# Designing a minibinder against a blue copper protein

The target is Blue (type 1) copper domain-containing protein.

Target sequence: MDRRAFLASGAAVALGATTAGCLGGTGADYDVAMTSDAYVPRSTATVPDDAPNWVPRDVPTVEVVAGDTLVWENTGARNHTVTAATYDHERVEALLGVSGDAAHSHDPRLPAGAGFFSSGSFDGEVAATRSFIDERNGGGVIPPGERYEHAFETAGWYHYYCIPHLPAGMMGNVHVLDA

Starting binder sequence: EPELTFKQVLEAVFGYYVFKYMDKLLLEEARAVYDANKTNKERLAAMREYQRKALRHYLKAMEEVNQ

Folding the sequences together gives this model.
Amino acid sequence: MDRRAFLASGAAVALGATTAGCLGGTGADYDVAMTSDAYVPRSTATVPDDAPNWVPRDVPTVEVVAGDTLVWENTGARNHTVTAATYDHERVEALLGVSGDAAHSHDPRLPAGAGFFSSGSFDGEVAATRSFIDERNGGGVIPPGERYEHAFETAGWYHYYCIPHLPAGMMGNVHVLDA
Amino acid sequence: EPELTFKQVLEAVFGYYVFKYMDKLLLEEARAVYDANKTNKERLAAMREYQRKALRHYLKAMEEVNQ
Repeated sequence: MDRRAFLASGAAVALGATTAGCLGGTGADYDVAMTSDAYVPRSTATVPDDAPNWVPRDVPTVEVVAGDTLVWENTGARNHTVTAATYDHERVEALLGVSGDAAHSHDPRLPAGAGFFSSGSFDGEVAATRSFIDERNGGGVIPPGERYEHAFETAGWYHYYCIPHLPAGMMGNVHVLDA
Repeated sequence: EPELTFKQVLEAVFGYYVFKYMDKLLLEEARAVYDANKTNKERLAAMREYQRKALRHYLKAMEEVNQ
């Protein structure tokens, strides 16, 4: 097919080329894409050796400064969530009789003074998960094309995940630096 | 339409990286769900229901850990 330049009659790359809108993809104003089963930061950081032991090392990681707002956009075709990890997921998996991936957080914590965060603004992981199970589009679902934002006020390490895709390893880290 | 394989059905519901991360026992259960159904539509629907059932068990375990 004809590149829509074709659309041709229109905008700079055509009309509209897809990427015009989605072209906005290269100049997009979000920080983390949510694809079919992953968080994909536009700018990634590594987890340094001196990070707390509970922080998974091979998980997509974003670095921001305290006071910054991080923006997630669902660029894929599935519903996703963003939910802070505060439970020992390895112990939860052990109770279920399954082996956890060593990359999962063993004892994640919010930095002292930080509030819990989740799409849908739940009070904690249990509430978010219960809502996902019990409600149509619950759990703070972020549909394709939609966004979630959170302002990180407290420096420290944060781990988070997508409720329906946690068993497939859909998770991320945020490292918030002191202002 | 082509018949979706187990891998394709599992990836559609749980995500592309599922085989890297999902526990062997969970994969065995998911395979049984796939095998018990015949059409693409039935397999996808059953796999999504399995996902919700698994999340209910996960929720219960989270509540126990919090005690």

Every structure and effect on binding here is a computed estimate, presumably reasonable but not measured.

## Around the target's Pro164 and Pro167

Design 1. Does Gln51→Phe, in the binder's third helix, sacrifice binding strength?

Result: Yes, predicted strength falls sharply. Gln51 rests against the target's Pro164 and hydrogen-bonds to its backbone, whereas the Phe version cannot be placed reliably. A bulky ring unable to make that bond is a likely cause. The starting design remains the running best.

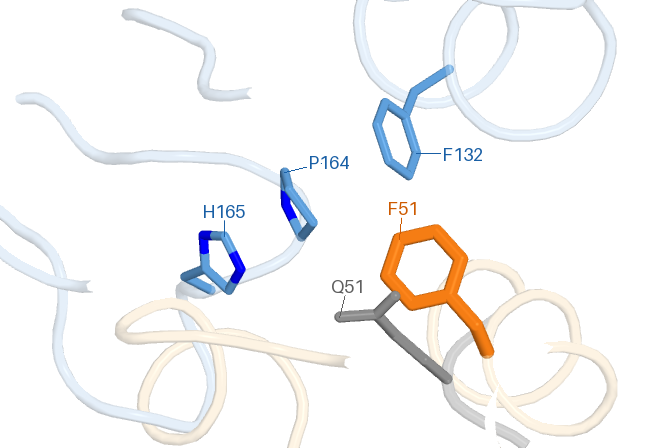
Gln51→Phe is overlaid on the earlier pose, with the old side chain gray, the new one orange and the target's Phe132, Pro164 and His165 blue. Only one of the repeated predictions is pictured each time, with dashes for its possible hydrogen bonds; the description keeps to bonds found in a majority of the models.

Design 2. Compared with the running best, does Phe14→Leu in the binder's first helix improve binding?

Result: No, predicted binding declines, so Phe14 stays. Its ring lies against the target's Pro167, and with Leu the binder's placement becomes uncertain. Aromatic faces pair well with proline rings, which a branched side chain may not reproduce.

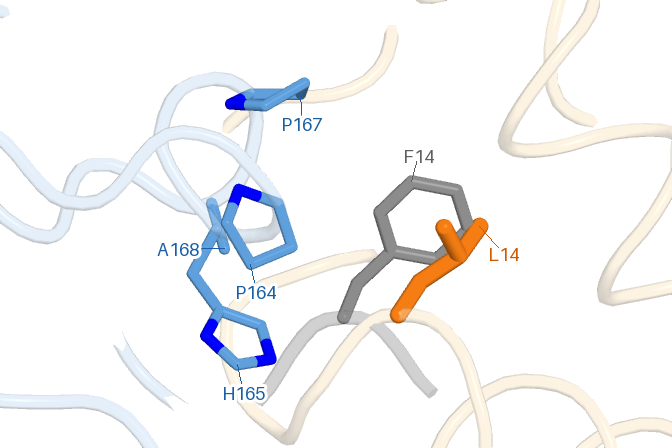
Phe14→Leu is shown with the target's Pro164, His165, Pro167 and Ala168.

## Beside the target's Phe132 and Ile133

Design 3. Does Arg52→Tyr, in the binder's third helix, leave binding intact?

Result: Yes, and predicted binding improves. Arg52 only grazes the target's Phe132 and Ile133, while Tyr packs against both and against Arg136, and hydrogen-bonds to Asn137. The ring probably helps by covering this partly hydrophobic patch.

Elsewhere, binder Met22 gains a backbone hydrogen bond with target Pro167, and binder Glu49 a salt bridge with target Arg136, although binder Gln51 loses its packing on target Pro164. Tyr52 is carried forward.

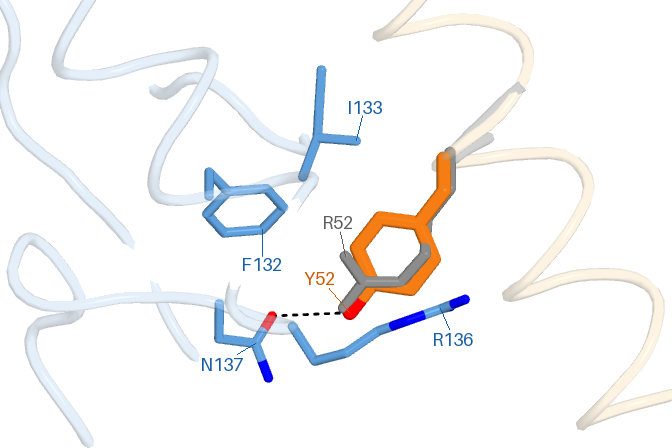
Arg52→Tyr is shown with the target's Phe132, Ile133, Arg136 and Asn137.

## The loop after the binder's first helix

Design 4. Does Tyr21→Arg in this loop damage the interface?

Result: No, binding is predicted to hold. Arg keeps Tyr's contacts with the target's Ala168 and Gly169 and adds a salt bridge to its Asp101. Binder Arg56 also pairs with target Asp134. These charge pairs may add little because water competes for them. Tyr21 stays.

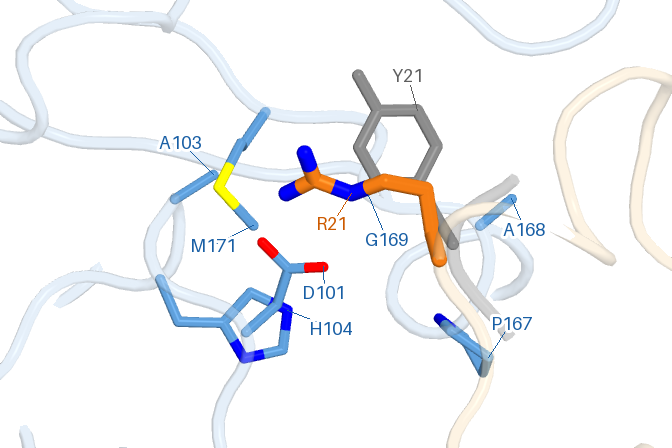
Tyr21→Arg is shown with target residues including Asp101, Ala168 and Gly169.

Design 5. Does Gly15→His, in the same loop, make this a weaker binder?

Result: Yes, it is predicted to be far weaker, and Gly15 stays. Gly only brushes the target's Ser36, Asp37 and Arg78, yet the His version finds no dependable fit. The loop may need glycine's unusual backbone angles, or may lack room for a ring.

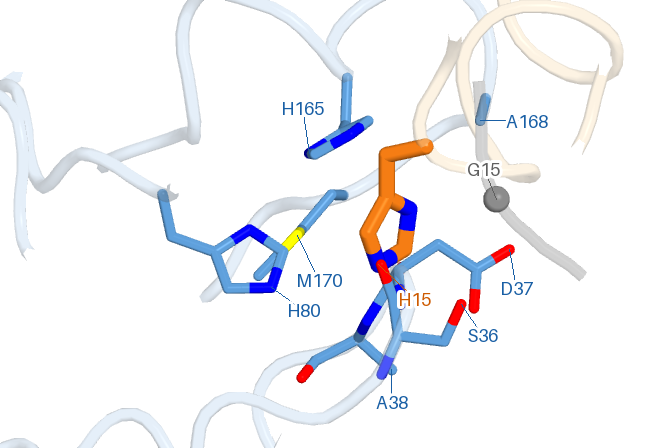
Gly15→His is overlaid on the earlier pose near the target's Ser36, Asp37 and His165.

## Along the binder's third helix

Design 6. Does Leu59→Pro sacrifice binding strength?

Result: Yes, the predicted loss is large. Leu59 nestles among the target's Val126, Thr129, Arg130 and Ile133, and with Pro no convincing complex emerges. Proline is shorter and lacks the backbone NH that a helix uses, so both packing and helix shape probably suffer. Leu59 stays.

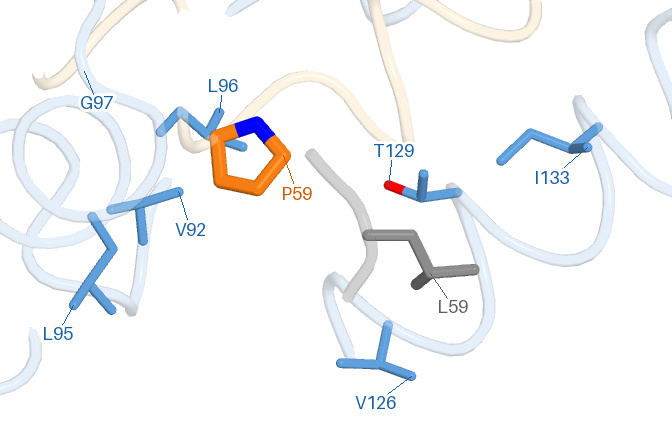
Leu59→Pro is overlaid on the earlier pose with the target's Val126, Thr129 and Ile133.

Design 7. Does the Leu55→Trp version bind better than the running best?

Result: No, predicted binding declines steeply. Leu55 sits against the target's Phe132, Ile133 and Ile163, while Trp leaves the binder's position unresolved. Trp is also hydrophobic, so its bulk is the likelier problem. Leu55 stays.

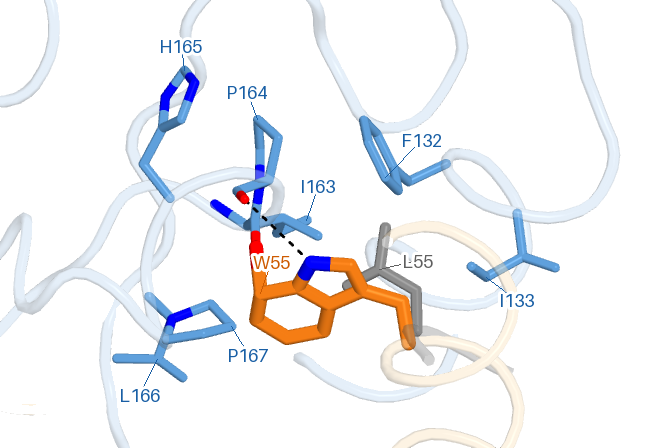
Leu55→Trp is shown with target residues including Phe132, Ile133 and Ile163.

Design 8. Does Arg56→Pro leave binding intact?

Result: No, it severely impairs predicted binding. Arg56 leans on the target's Ile133, and the Pro version has no trustworthy placement. Distortion of the helix may matter more than the loss of that contact. Arg56 stays.

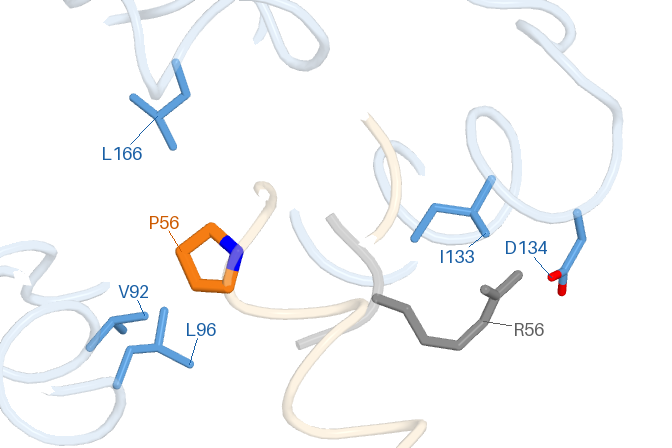
Arg56→Pro is overlaid on the earlier pose with the target's Ile133 and Asp134.

Design 9. Does Ala61→Gly damage the interface?

Result: No, modelled binding likely holds. Ala's methyl group touches the target's Val92, Leu95 and Leu96, which Gly hardly reaches. That small hydrophobic contact therefore seems dispensable. The running best keeps Ala61.

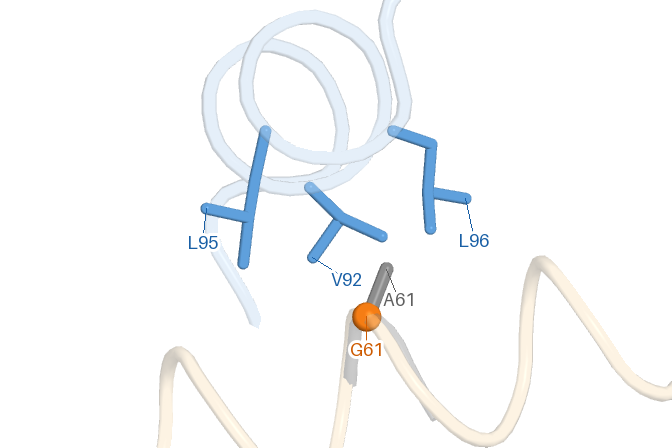
Ala61→Gly is shown with the target's Val92, Leu95 and Leu96.

Design 10. Does Asn66→Glu, near the end of the helix, weaken the binder?

Result: No, predicted binding is about the same. Both residues lie against the target's Tyr87 and hydrogen-bond to it, which may explain why the charge is tolerated. Binder Leu25 gains contact with target Val98, to no evident benefit. Asn66 stays.

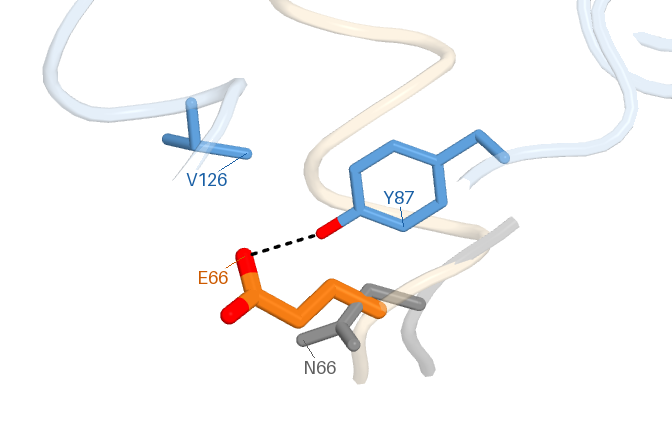
Asn66→Glu is shown with the target's Tyr87 and Val126.

Design 11. Does Glu63→Gln sacrifice binding strength?

Result: No, predicted strength is preserved. Neutral Gln keeps Glu's contact with the target's Val126 but gives up the salt bridge to its Arg130, while binder Val65 gains contact with target Leu95. The bridge appears either minor or compensated. Glu63 stays.

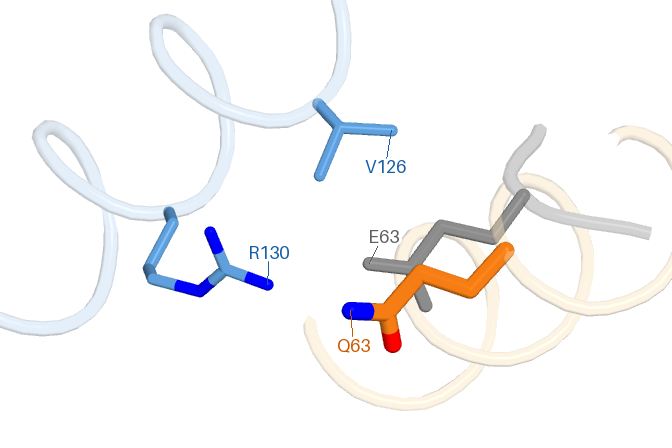
Glu63→Gln is shown with the target's Val126 and Arg130.

Design 12. Compared with the running best, does Ala61→Val improve binding?

Result: No, predicted binding declines, and Ala61 stays. Like Ala, Val meets the target's Val92, Leu95 and Leu96, and binder His57 now reaches that Leu96 too, so the contacts do not explain the decline. Since Gly is tolerated, Val's branched bulk may crowd a close fit.

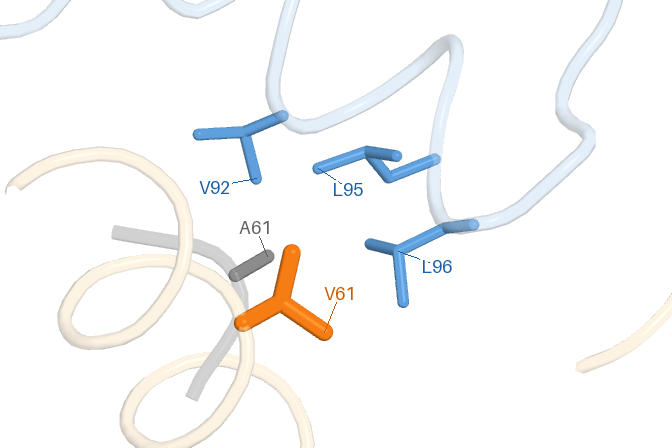
Ala61→Val is shown with the target's Val92, Leu95 and Leu96.

## The target's patch from Phe132 to Asn137

Design 13. Does Tyr52→His in the binder leave binding intact?

Result: No, it impairs predicted binding. His only skims the target's Phe132 and Ile133 and loses Tyr's contacts with Arg136 and Asn137. The binder shifts, and its Asp23, Glu49 and Val65 lose their respective contacts with target Val98, Arg136 and Arg91. A smaller, more polar ring apparently covers the patch poorly. Tyr52 stays.

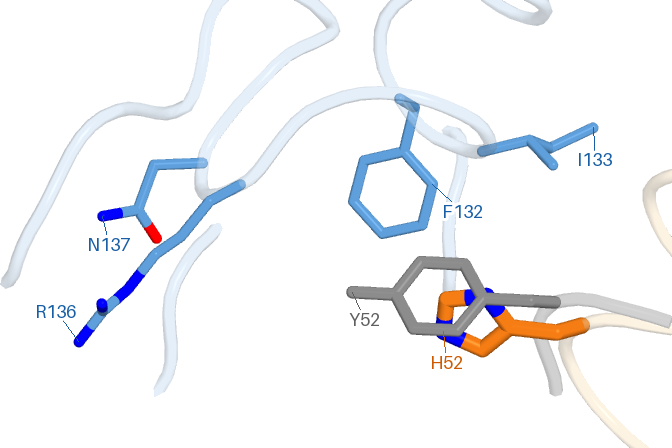
Tyr52→His is shown with the target's Phe132, Ile133, Arg136 and Asn137.

Design 14. Does Tyr52→Thr damage the interface?

Result: Yes, binding is expected to suffer. Of Tyr's contacts, Thr retains only a faint touch on the target's Ile133, and binder Glu49 loses its salt bridge to target Arg136. Together with Arg and His, this suggests that the site favors a large, fairly hydrophobic ring. Tyr52 stays.

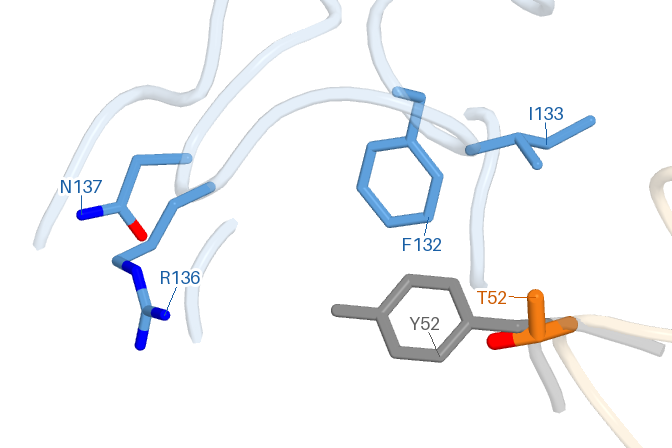
Tyr52→Thr is shown with the target's Phe132, Ile133, Arg136 and Asn137.

## The binder's loop beside target Asp37 and Val98

Design 15. Does Tyr17→Gly make this a weaker binder?

Result: No, it is predicted to be a stronger one. Tyr17 packs against the target's Asp37 and makes a backbone hydrogen bond to it, and Gly keeps only the bond. Binder Tyr16 now settles against that Asp37, and binder Val18 against target Ala168. Glycine's flexibility may let these neighbors fit more closely. Gly17 joins Tyr52 in the running best.

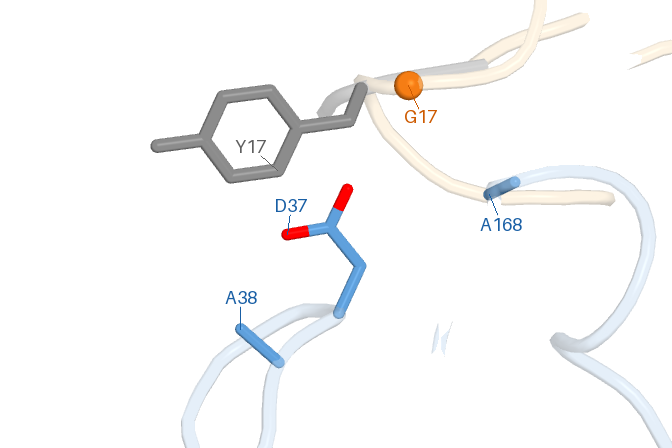
Tyr17→Gly is shown with the target's Asp37, Ala38 and Ala168.

Design 16. Does Asp23→Pro, shortly before the binder's second helix, sacrifice binding strength?

Result: No, predicted strength improves. Asp23 contacts the target's Val98, whereas Pro reaches both Val98 and Leu96. A nonpolar ring plausibly suits these side chains better than a charge does, and it may also steady the loop.

Binder Tyr21 and Tyr58 gain packing on target Met171 and Leu166, respectively, and binder Arg56 forms a salt bridge with target Asp134. In exchange, binder Tyr16 loses contact with target Ser36, and binder Gly17 and Tyr58 lose their hydrogen bonds to target Asp37 and His89. Pro23 is carried forward.

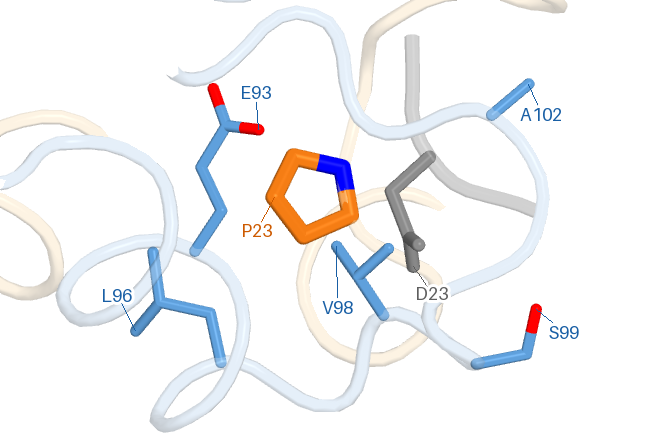
Asp23→Pro is shown with target residues including Leu96, Val98 and Ser99.

## Facing the target's Ile133 and Asp134

Design 17. Does Arg56→Tyr, in the binder's third helix, improve binding over the running best?

Result: No, predicted binding is on a par, and Arg56 stays. Arg packs against the target's Ile133 and pairs with its Asp134, while Tyr scarcely reaches Ile133 and makes no salt bridge. These contacts seem optional, which supports the idea that Pro at this position harms the helix itself.

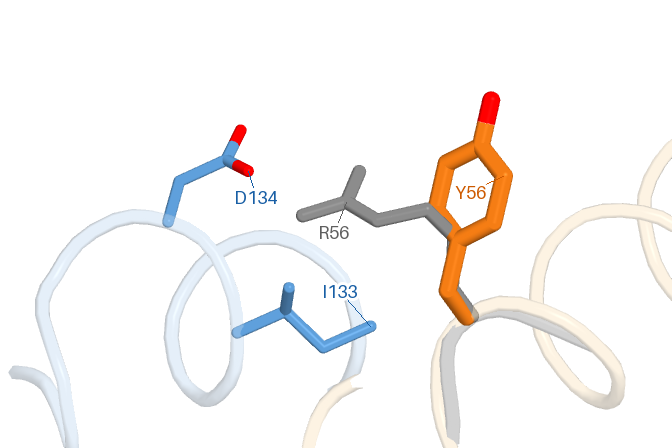
Arg56→Tyr is shown with the target's Ile133 and Asp134.

## The whole interface

The best design overall is design 16, which carries Tyr17→Gly/Asp23→Pro/Arg52→Tyr. Its interface is modelled with confidence, and it is predicted to bind far better than the starting design.

Final binder sequence: EPELTFKQVLEAVFGYGVFKYMPKLLLEEARAVYDANKTNKERLAAMREYQYKALRHYLKAMEEVNQ

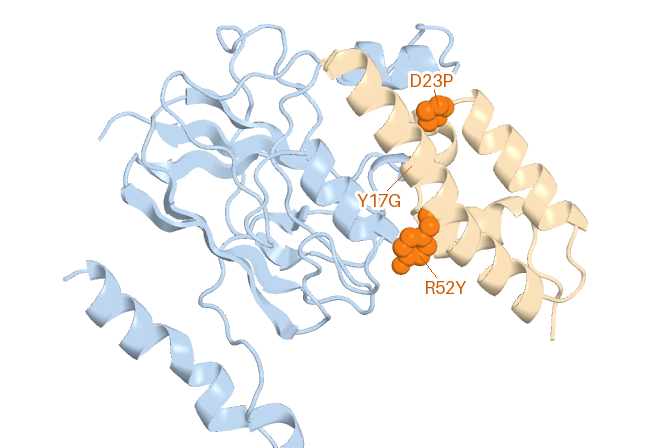
The final complex is shown with the target pale blue, the binder pale orange and the side chains that differ from the start as orange spheres.

## What this target wants from a binder

The predictions favor an unbroken third helix with a well-fitted hydrophobic face. Binder Leu55 and Leu59 cover the surface around target Ile133, Tyr at binder position 52 supplies a large ring beside target Phe132, and binder Gln51 offers a hydrogen bond to the backbone of target Pro164. Binder Tyr58, Met62 and Val65 extend the packing, though no mutation tests them. Binder position 61 suits a small residue, Ala or Gly.

In the binder's first helix and the loop after it, the predictions favor aromatic Phe14 against target Pro167, Gly at positions 15 and 17, and Pro23 against target Leu96 and Val98. Binder positions 21, 56, 63 and 66 each tolerate a change of charge, so their salt bridges or charges appear to count for little.

The changes to avoid in the binder, as modelled, are Pro at helical positions 56 and 59, bulky rings at 15, 51 and 55, Leu at 14, Val at 61, and Arg, His or Thr in place of Tyr52.